Researcher: An asparagine in a loop of the target meets aromatic side chains from both CDR1 and CDR3 of our nanobody. The target is an FHA domain protein from Butyrivibrio crossotus.

Target sequence: MDSESLNKRGYIEGIRGVYAGYIIELEQGEQLIIGSSGSEANLVIRSDNVSSMHCVITCNGIVGSYIVTDFSKEGTYLSDGTRLSYGNPAIVPANTIVYIGDIENAFKVR

Starting nanobody, numbered sequentially rather than by an antibody scheme: QVQLVESGGGLVQAGGSLRLSCAASGFTSRIISMYWYRQAPGKEREWVAAIATVGNTPEYADSVKGRFTISRDNAKNTVYLQMNSLKPEDTAVYYCYVFSGRSYWGQGTQVTVSA

Here is the predicted structure of the unmutated complex.
Amino acid sequence: MDSESLNKRGYIEGIRGVYAGYIIELEQGEQLIIGSSGSEANLVIRSDNVSSMHCVITCNGIVGSYIVTDFSKEGTYLSDGTRLSYGNPAIVPANTIVYIGDIENAFKVR
Amino acid sequence: QVQLVESGGGLVQAGGSLRLSCAASGFTSRIISMYWYRQAPGKEREWVAAIATVGNTPEYADSVKGRFTISRDNAKNTVYLQMNSLKPEDTAVYYCYVFSGRSYWGQGTQVTVSA
Repeated sequence: MDSESLNKRGYIEGIRGVYAGYIIELEQGEQLIIGSSGSEANLVIRSDNVSSMHCVITCNGIVGSYIVTDFSKEGTYLSDGTRLSYGNPAIVPANTIVYIGDIENAFKVR
Repeated sequence: QVQLVESGGGLVQAGGSLRLSCAASGFTSRIISMYWYRQAPGKEREWVAAIATVGNTPEYADSVKGRFTISRDNAKNTVYLQMNSLKPEDTAVYYCYVFSGRSYWGQGTQVTVSA
């Protein structure tokens, strides 16, 4: 793997909640699936305010942005106050904080 | 490079016990969660258990609660699945799973529980 391939990764930083202080790597083309059930998610948050399959994050190539798609009942929210529309992919710029269900579960897409 | 190696499967009578291991190596980033899945003949792969590095907090599928225990040895990057009170329904190939940049699956280890 060359250095350019390594630089095409996304990084999701836990800001608040069980993953606070952790950096989650995300390769281009791969899906980070956040939810309350390990049967549907590959990043599990055990909370009544998080749907079993809550949202999906992919990185948007080398332009430093992410695609976040909400599949939740409780909502996926951005730091600008936006509640994402169910099932509709949204382009989310780097350094945005994404809230999963409520303010207690927060990640920064870097 | 990255490897997930399961071991500990075998043939056991109903009511018996087995302990599975999954050794993880070659990861360049901290592993934040490790998972066990299983796939029985003719069925879809199903989640069994998970353990997060933070807080060492286990989670289980309803079908195995009270019978299976997941644990982790952080020094060895190894996760264990202690399976007690085994039933014929537990017969499956058991897979270790990690998400770190992408999905990584082990090769699987066969567990067979005879009546």

Modeller: That asparagine is target N42. Every structure and binding verdict here comes from computation, not experiment.

Researcher: The first round edits G to Y at position 101 in CDR3, where the glycine forms backbone-to-backbone hydrogen bonds with target E25 and E27. What happens?

Modeller: The modelled interface deteriorates sharply, leaving no reliable pose. Backbones this close probably leave little room for a ring.

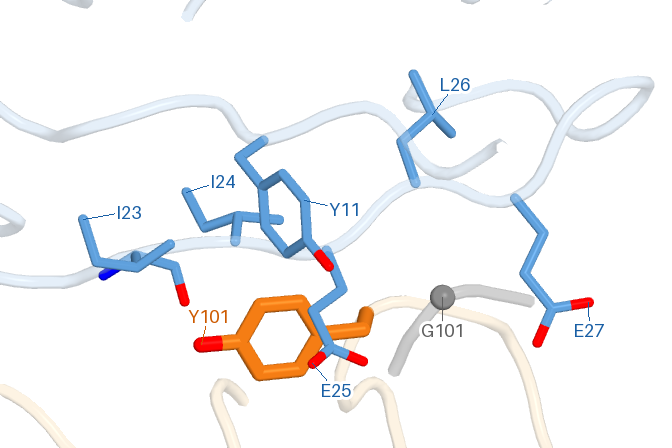
G to Y at position 101, overlaid on the earlier pose near target E25, L26 and E27, with the old side chain gray, the new orange and target residues blue. Only one of the repeated predictions is pictured each time, with dashes for its possible hydrogen bonds; the discussion ignores those that don't recur across predictions.

Researcher: What about T to Q at position 57 with F to N at position 99? In CDR2, T57 grazes target R46; in CDR3, F99 lies against target L26, Q31, L32 and N42.

Modeller: The predicted effect is strongly negative, with no dependable placement. Losing a ring beside leucines is a plausible cause, but the edits aren't separated.

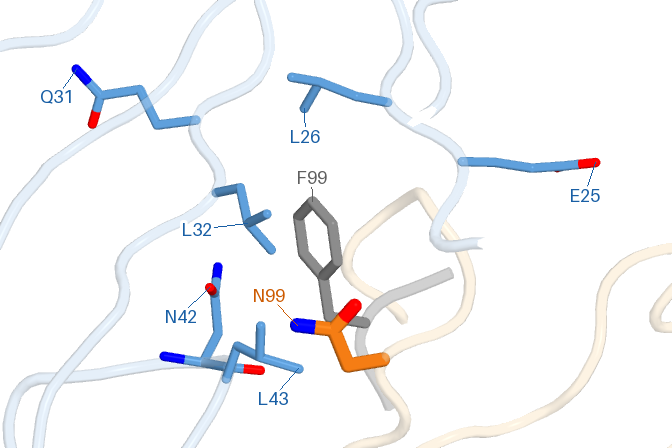
F to N at position 99, overlaid on the earlier pose near target L26, L32 and N42.

Researcher: And G to N at position 101, where the backbone pairs with target E25 and E27?

Modeller: It is predicted to bind far worse and has no trustworthy pose. Even a modest polar side chain seems to disturb the pairing.

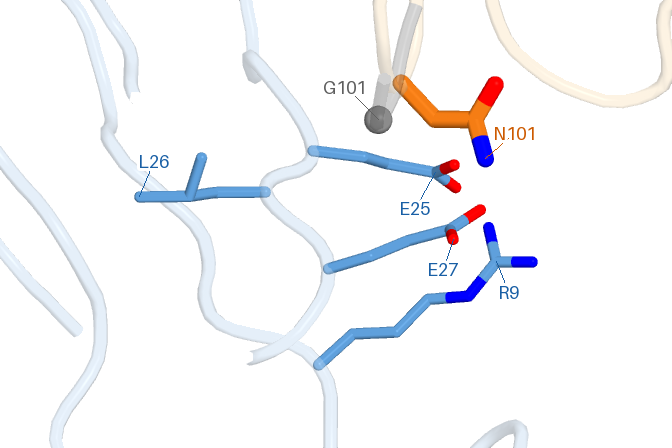
G to N at position 101, overlaid on the earlier pose near target E25 and E27.

Researcher: In CDR1, I32 rests on target Y19 and Y22. How does I to E at position 32 fare?

Modeller: The modelled interface deteriorates greatly, and the pose becomes uncertain. Burying a carboxylate against those rings would probably cost it favorable hydration.

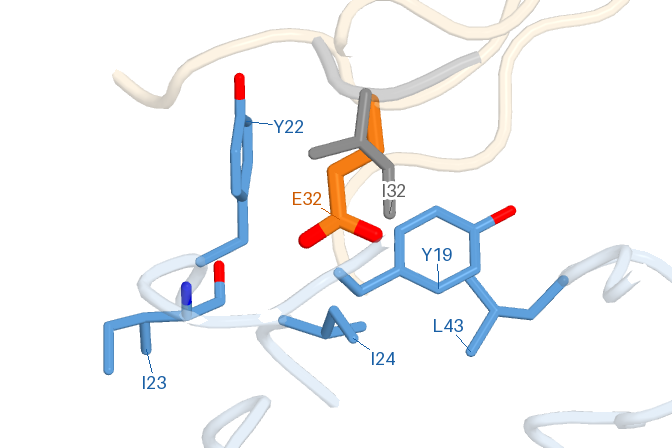
I to E at position 32, overlaid on the earlier pose near target Y19 and Y22.

Researcher: Take V to K at position 54 with F to H at position 99. V54 in CDR2 touches target Y22, and F99 covers the patch around target L26 and L32.

Modeller: Predicted binding is much worse, with no convincing pose. Both edits make hydrophobic contacts more polar, so either could be responsible.

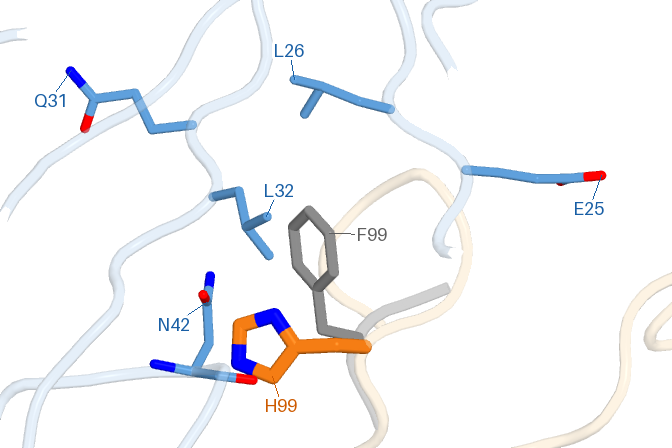
F to H at position 99, overlaid on the earlier pose near target L26, L32 and N42.

Researcher: What of P to L at position 58 with E to H at position 59? In CDR2, the proline's backbone hydrogen-bonds to target R46, and the glutamate lies against that arginine.

Modeller: The predicted effect is heavily negative, and no credible pose emerges. Losing proline's rigidity or the acid beside R46 could each explain it.

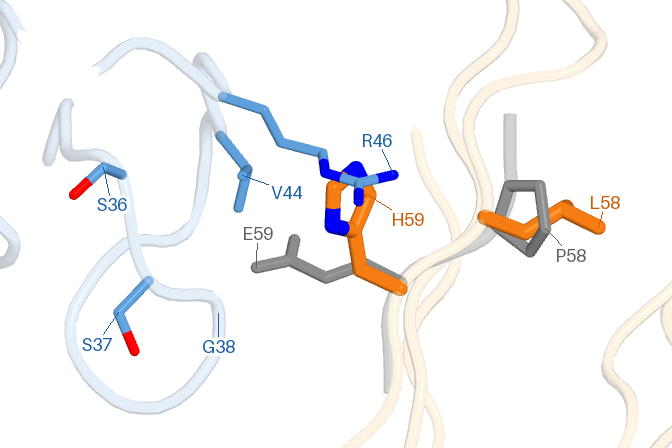
P to L at position 58 and E to H at position 59, overlaid on the earlier pose near target S37 and R46.

Researcher: The working design is still the start. What does F to W at position 99 do, where the ring meets target L26, Q31, L32 and N42?

Modeller: The modelled interface improves, so W99 enters the working design. It keeps those partners and adds target E30, suggesting the broader ring covers more of the patch. Binder Y35 and E59 gain hydrogen bonds to target A41's backbone and S37, respectively, while binder Y37 loses its bond to target G38.

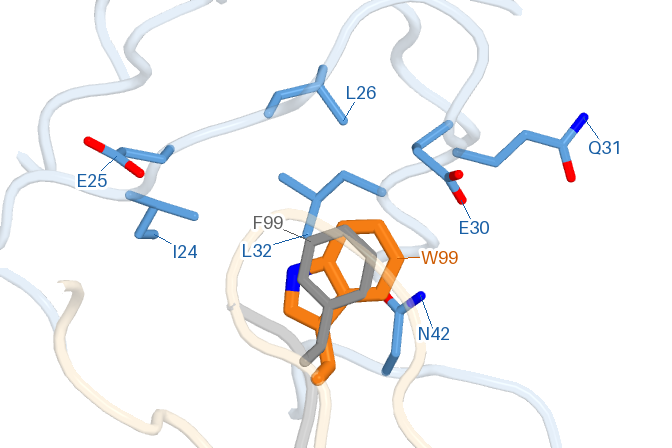
F to W at position 99, with target L26, E30, L32 and N42.

Researcher: Consider G to A at position 101 with R to G at position 102. G101 now pairs with target E27's backbone, and R102 lies against target E27 and E30.

Modeller: That variant is predicted to bind far worse, without a reliable pose. The methyl may crowd the pairing, or the glutamates may need their positive neighbor.

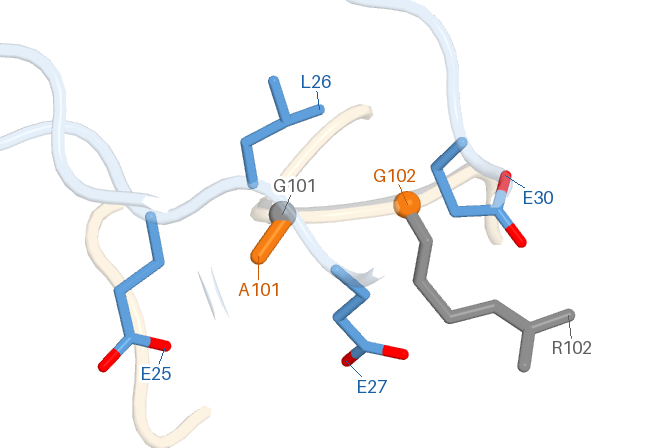
G to A at position 101 and R to G at position 102, overlaid on the earlier pose near target E27 and E30.

Researcher: S29 in CDR1 touches and hydrogen-bonds to target E25. What about S to N at position 29?

Modeller: The predicted effect is neutral, and S29 stays. Asparagine keeps both interactions, so either small hydrogen-bond donor seems to serve.

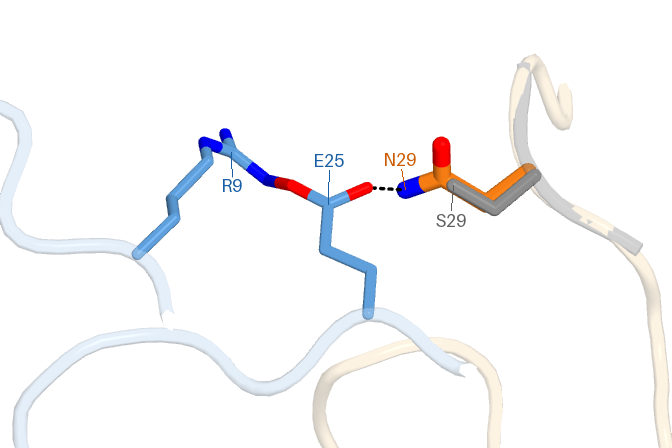
S to N at position 29, with target R9 and E25.

Researcher: And T to V at position 53, a CDR2 residue with no consistent target contact?

Modeller: It is predicted to bind better, and V53 is carried forward. Valine makes no lasting contact either, so any influence is presumably indirect, perhaps through loop shape. Binder S33 gains a hydrogen bond to target N42's backbone, binder P58 regains its bond to target R46, and binder W99 trades target Q31 for I24.

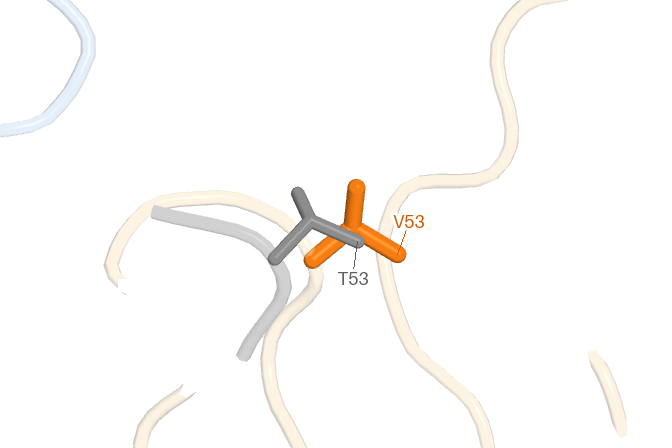
T to V at position 53, with no target residue near enough to draw.

Researcher: T57 now leans on target R46. How does T to K at position 57 do?

Modeller: The modelled interface holds level, so T57 remains. Lysine keeps the contact and adds a hydrogen bond through its backbone, perhaps offset by like charges meeting.

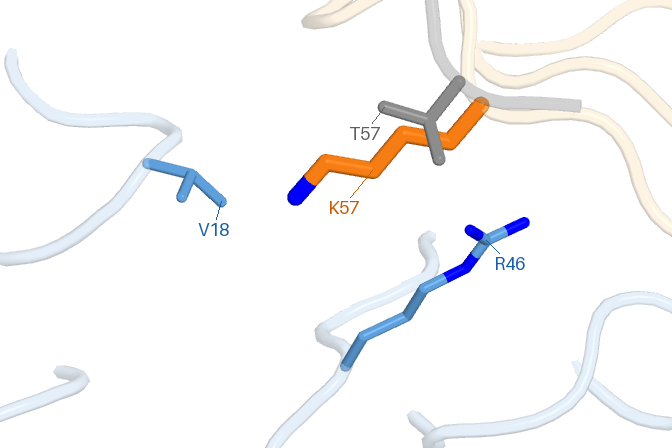
T to K at position 57, with target V18 and R46.

Researcher: What about G to S at position 101 with Y to K at position 104? The glycine pairs with target E27, which Y104 in CDR3 only brushes.

Modeller: The modelled interface deteriorates severely, and no pose is dependable. That fits the other glycine replacements, although K104 may contribute.

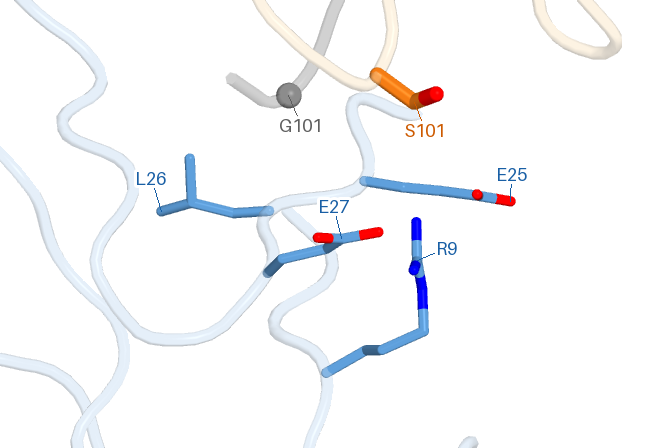
G to S at position 101, with target E25, L26 and E27.

Researcher: I32 currently contacts target Y19, I24 and L43. What follows from I to F at position 32?

Modeller: The predicted effect is positive, and the working design takes F32. The ring keeps those partners and reaches target Y22, probably filling this hydrophobic patch more fully. Binder W99 gains a hydrogen bond to target Q31's backbone, while binder S33 and P58 lose their bonds.

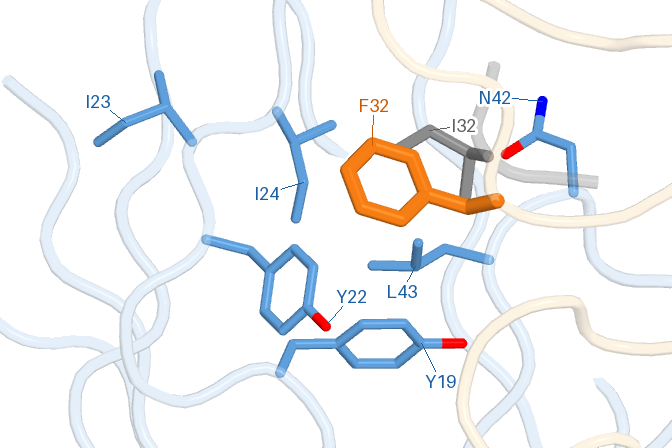
I to F at position 32, with target Y19, Y22, I24 and L43.

Researcher: G55 in CDR2 has no regular partner on the target. And G to D at position 55?

Modeller: Predicted binding is about the same, so G55 stays. Aspartate finds no partner either, and hydrogen bonds gained by binder S33 and S103 may balance W99's loss of target Q31.

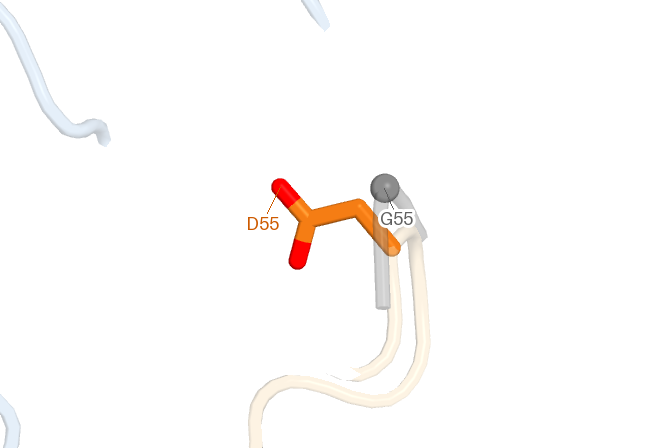
G to D at position 55, with no target residue within drawing range.

Researcher: What about A to S at position 50, where CDR2 just skims target G38?

Modeller: The predicted effect is negligible, and A50 is kept. Serine skims G38 too, its hydroxyl apparently adding nothing.

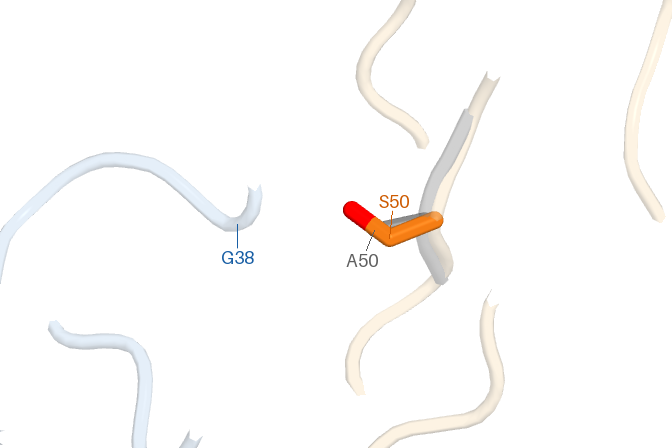
A to S at position 50, with target G38.

Researcher: W99 spans target I24, L26, Q31, L32 and N42 and hydrogen-bonds to Q31's backbone. What does W to S at position 99 give?

Modeller: A design predicted to bind much worse, with no credible pose. This isolated edit suggests the patch needs a large side chain covering it.

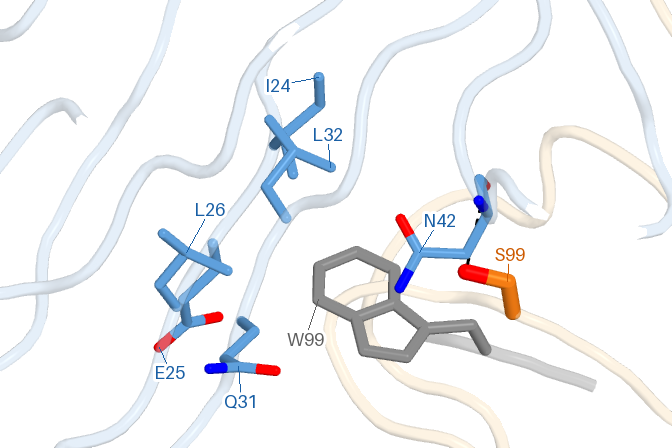
W to S at position 99, overlaid on the earlier pose near target I24, L26 and L32.

Researcher: Take F to I at position 32 with G to D at position 55. F32 touches target Y19, Y22, I24 and L43, while G55 has no stable contact.

Modeller: The modelled interface improves, and both edits join the working design. I32 keeps only target Y19 and L43, and D55 grazes target V18. Binder S33 bonds to target N42's backbone, and binder S103 to target E30 through both backbone and side chain. Since F32 earlier beat isoleucine and D55 alone was neutral, the benefit seems to depend on the combination.

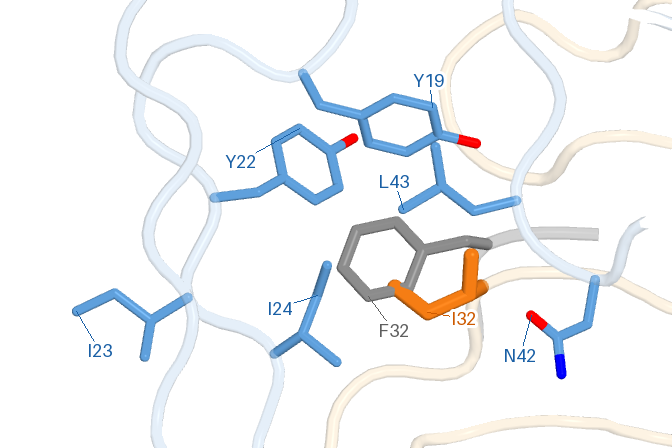
F to I at position 32, with target Y19, Y22, I24 and L43.

Researcher: And R to K at position 30 with W to F at position 99? R30 in CDR1 rests on target Y22; W99 contacts target I24, L26, L32 and N42 and hydrogen-bonds to E30.

Modeller: The modelled interface is essentially unchanged in quality, so neither edit is kept. K30 still meets Y22, while F99 retains only L32 and N42. The contacts don't explain why that loss is tolerated.

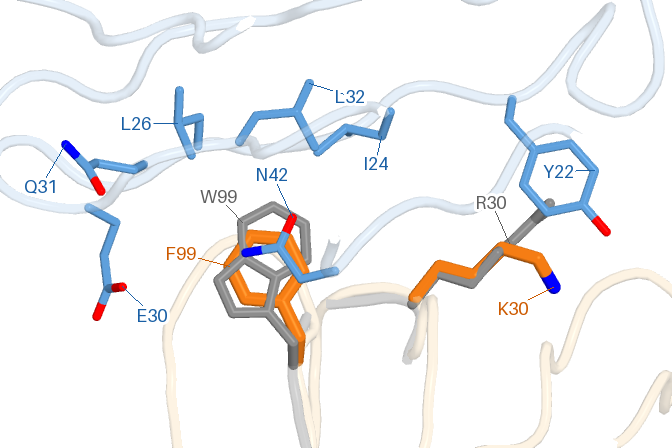
R to K at position 30 and W to F at position 99, with target Y22, L32 and N42.

Researcher: Which design is best overall?

Modeller: The one carrying V53, D55 and W99, which has a confident modelled interface and is predicted to bind far better than the start.

Final sequence: QVQLVESGGGLVQAGGSLRLSCAASGFTSRIISMYWYRQAPGKEREWVAAIAVVDNTPEYADSVKGRFTISRDNAKNTVYLQMNSLKPEDTAVYYCYVWSGRSYWGQGTQVTVSA

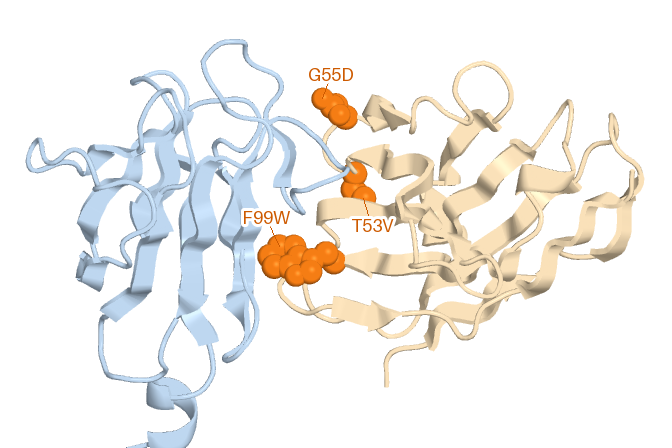
The final complex, with the target pale blue, the binder pale orange and side chains differing from the start as orange spheres.

Researcher: So what does this target want from a binder?

Modeller: The predictions favor tryptophan or phenylalanine at binder position 99, over target L32 and N42; isoleucine or phenylalanine at 32, against target Y19 and L43; and glycine at 101, pairing with target E27's backbone. Around these, the best model has a small donor at binder 29 for target E25, binder S33 and Y35 bonding to the backbone of target N42 and A41, binder R102 and S103 beside target E30, and binder E59 in a salt bridge with target R46. Binder V53 and D55 seem to help indirectly, the latter alongside I32. The predictions argue against replacing G101, putting an acid at 32, placing small polar residues at 99, or changing P58 and E59 together.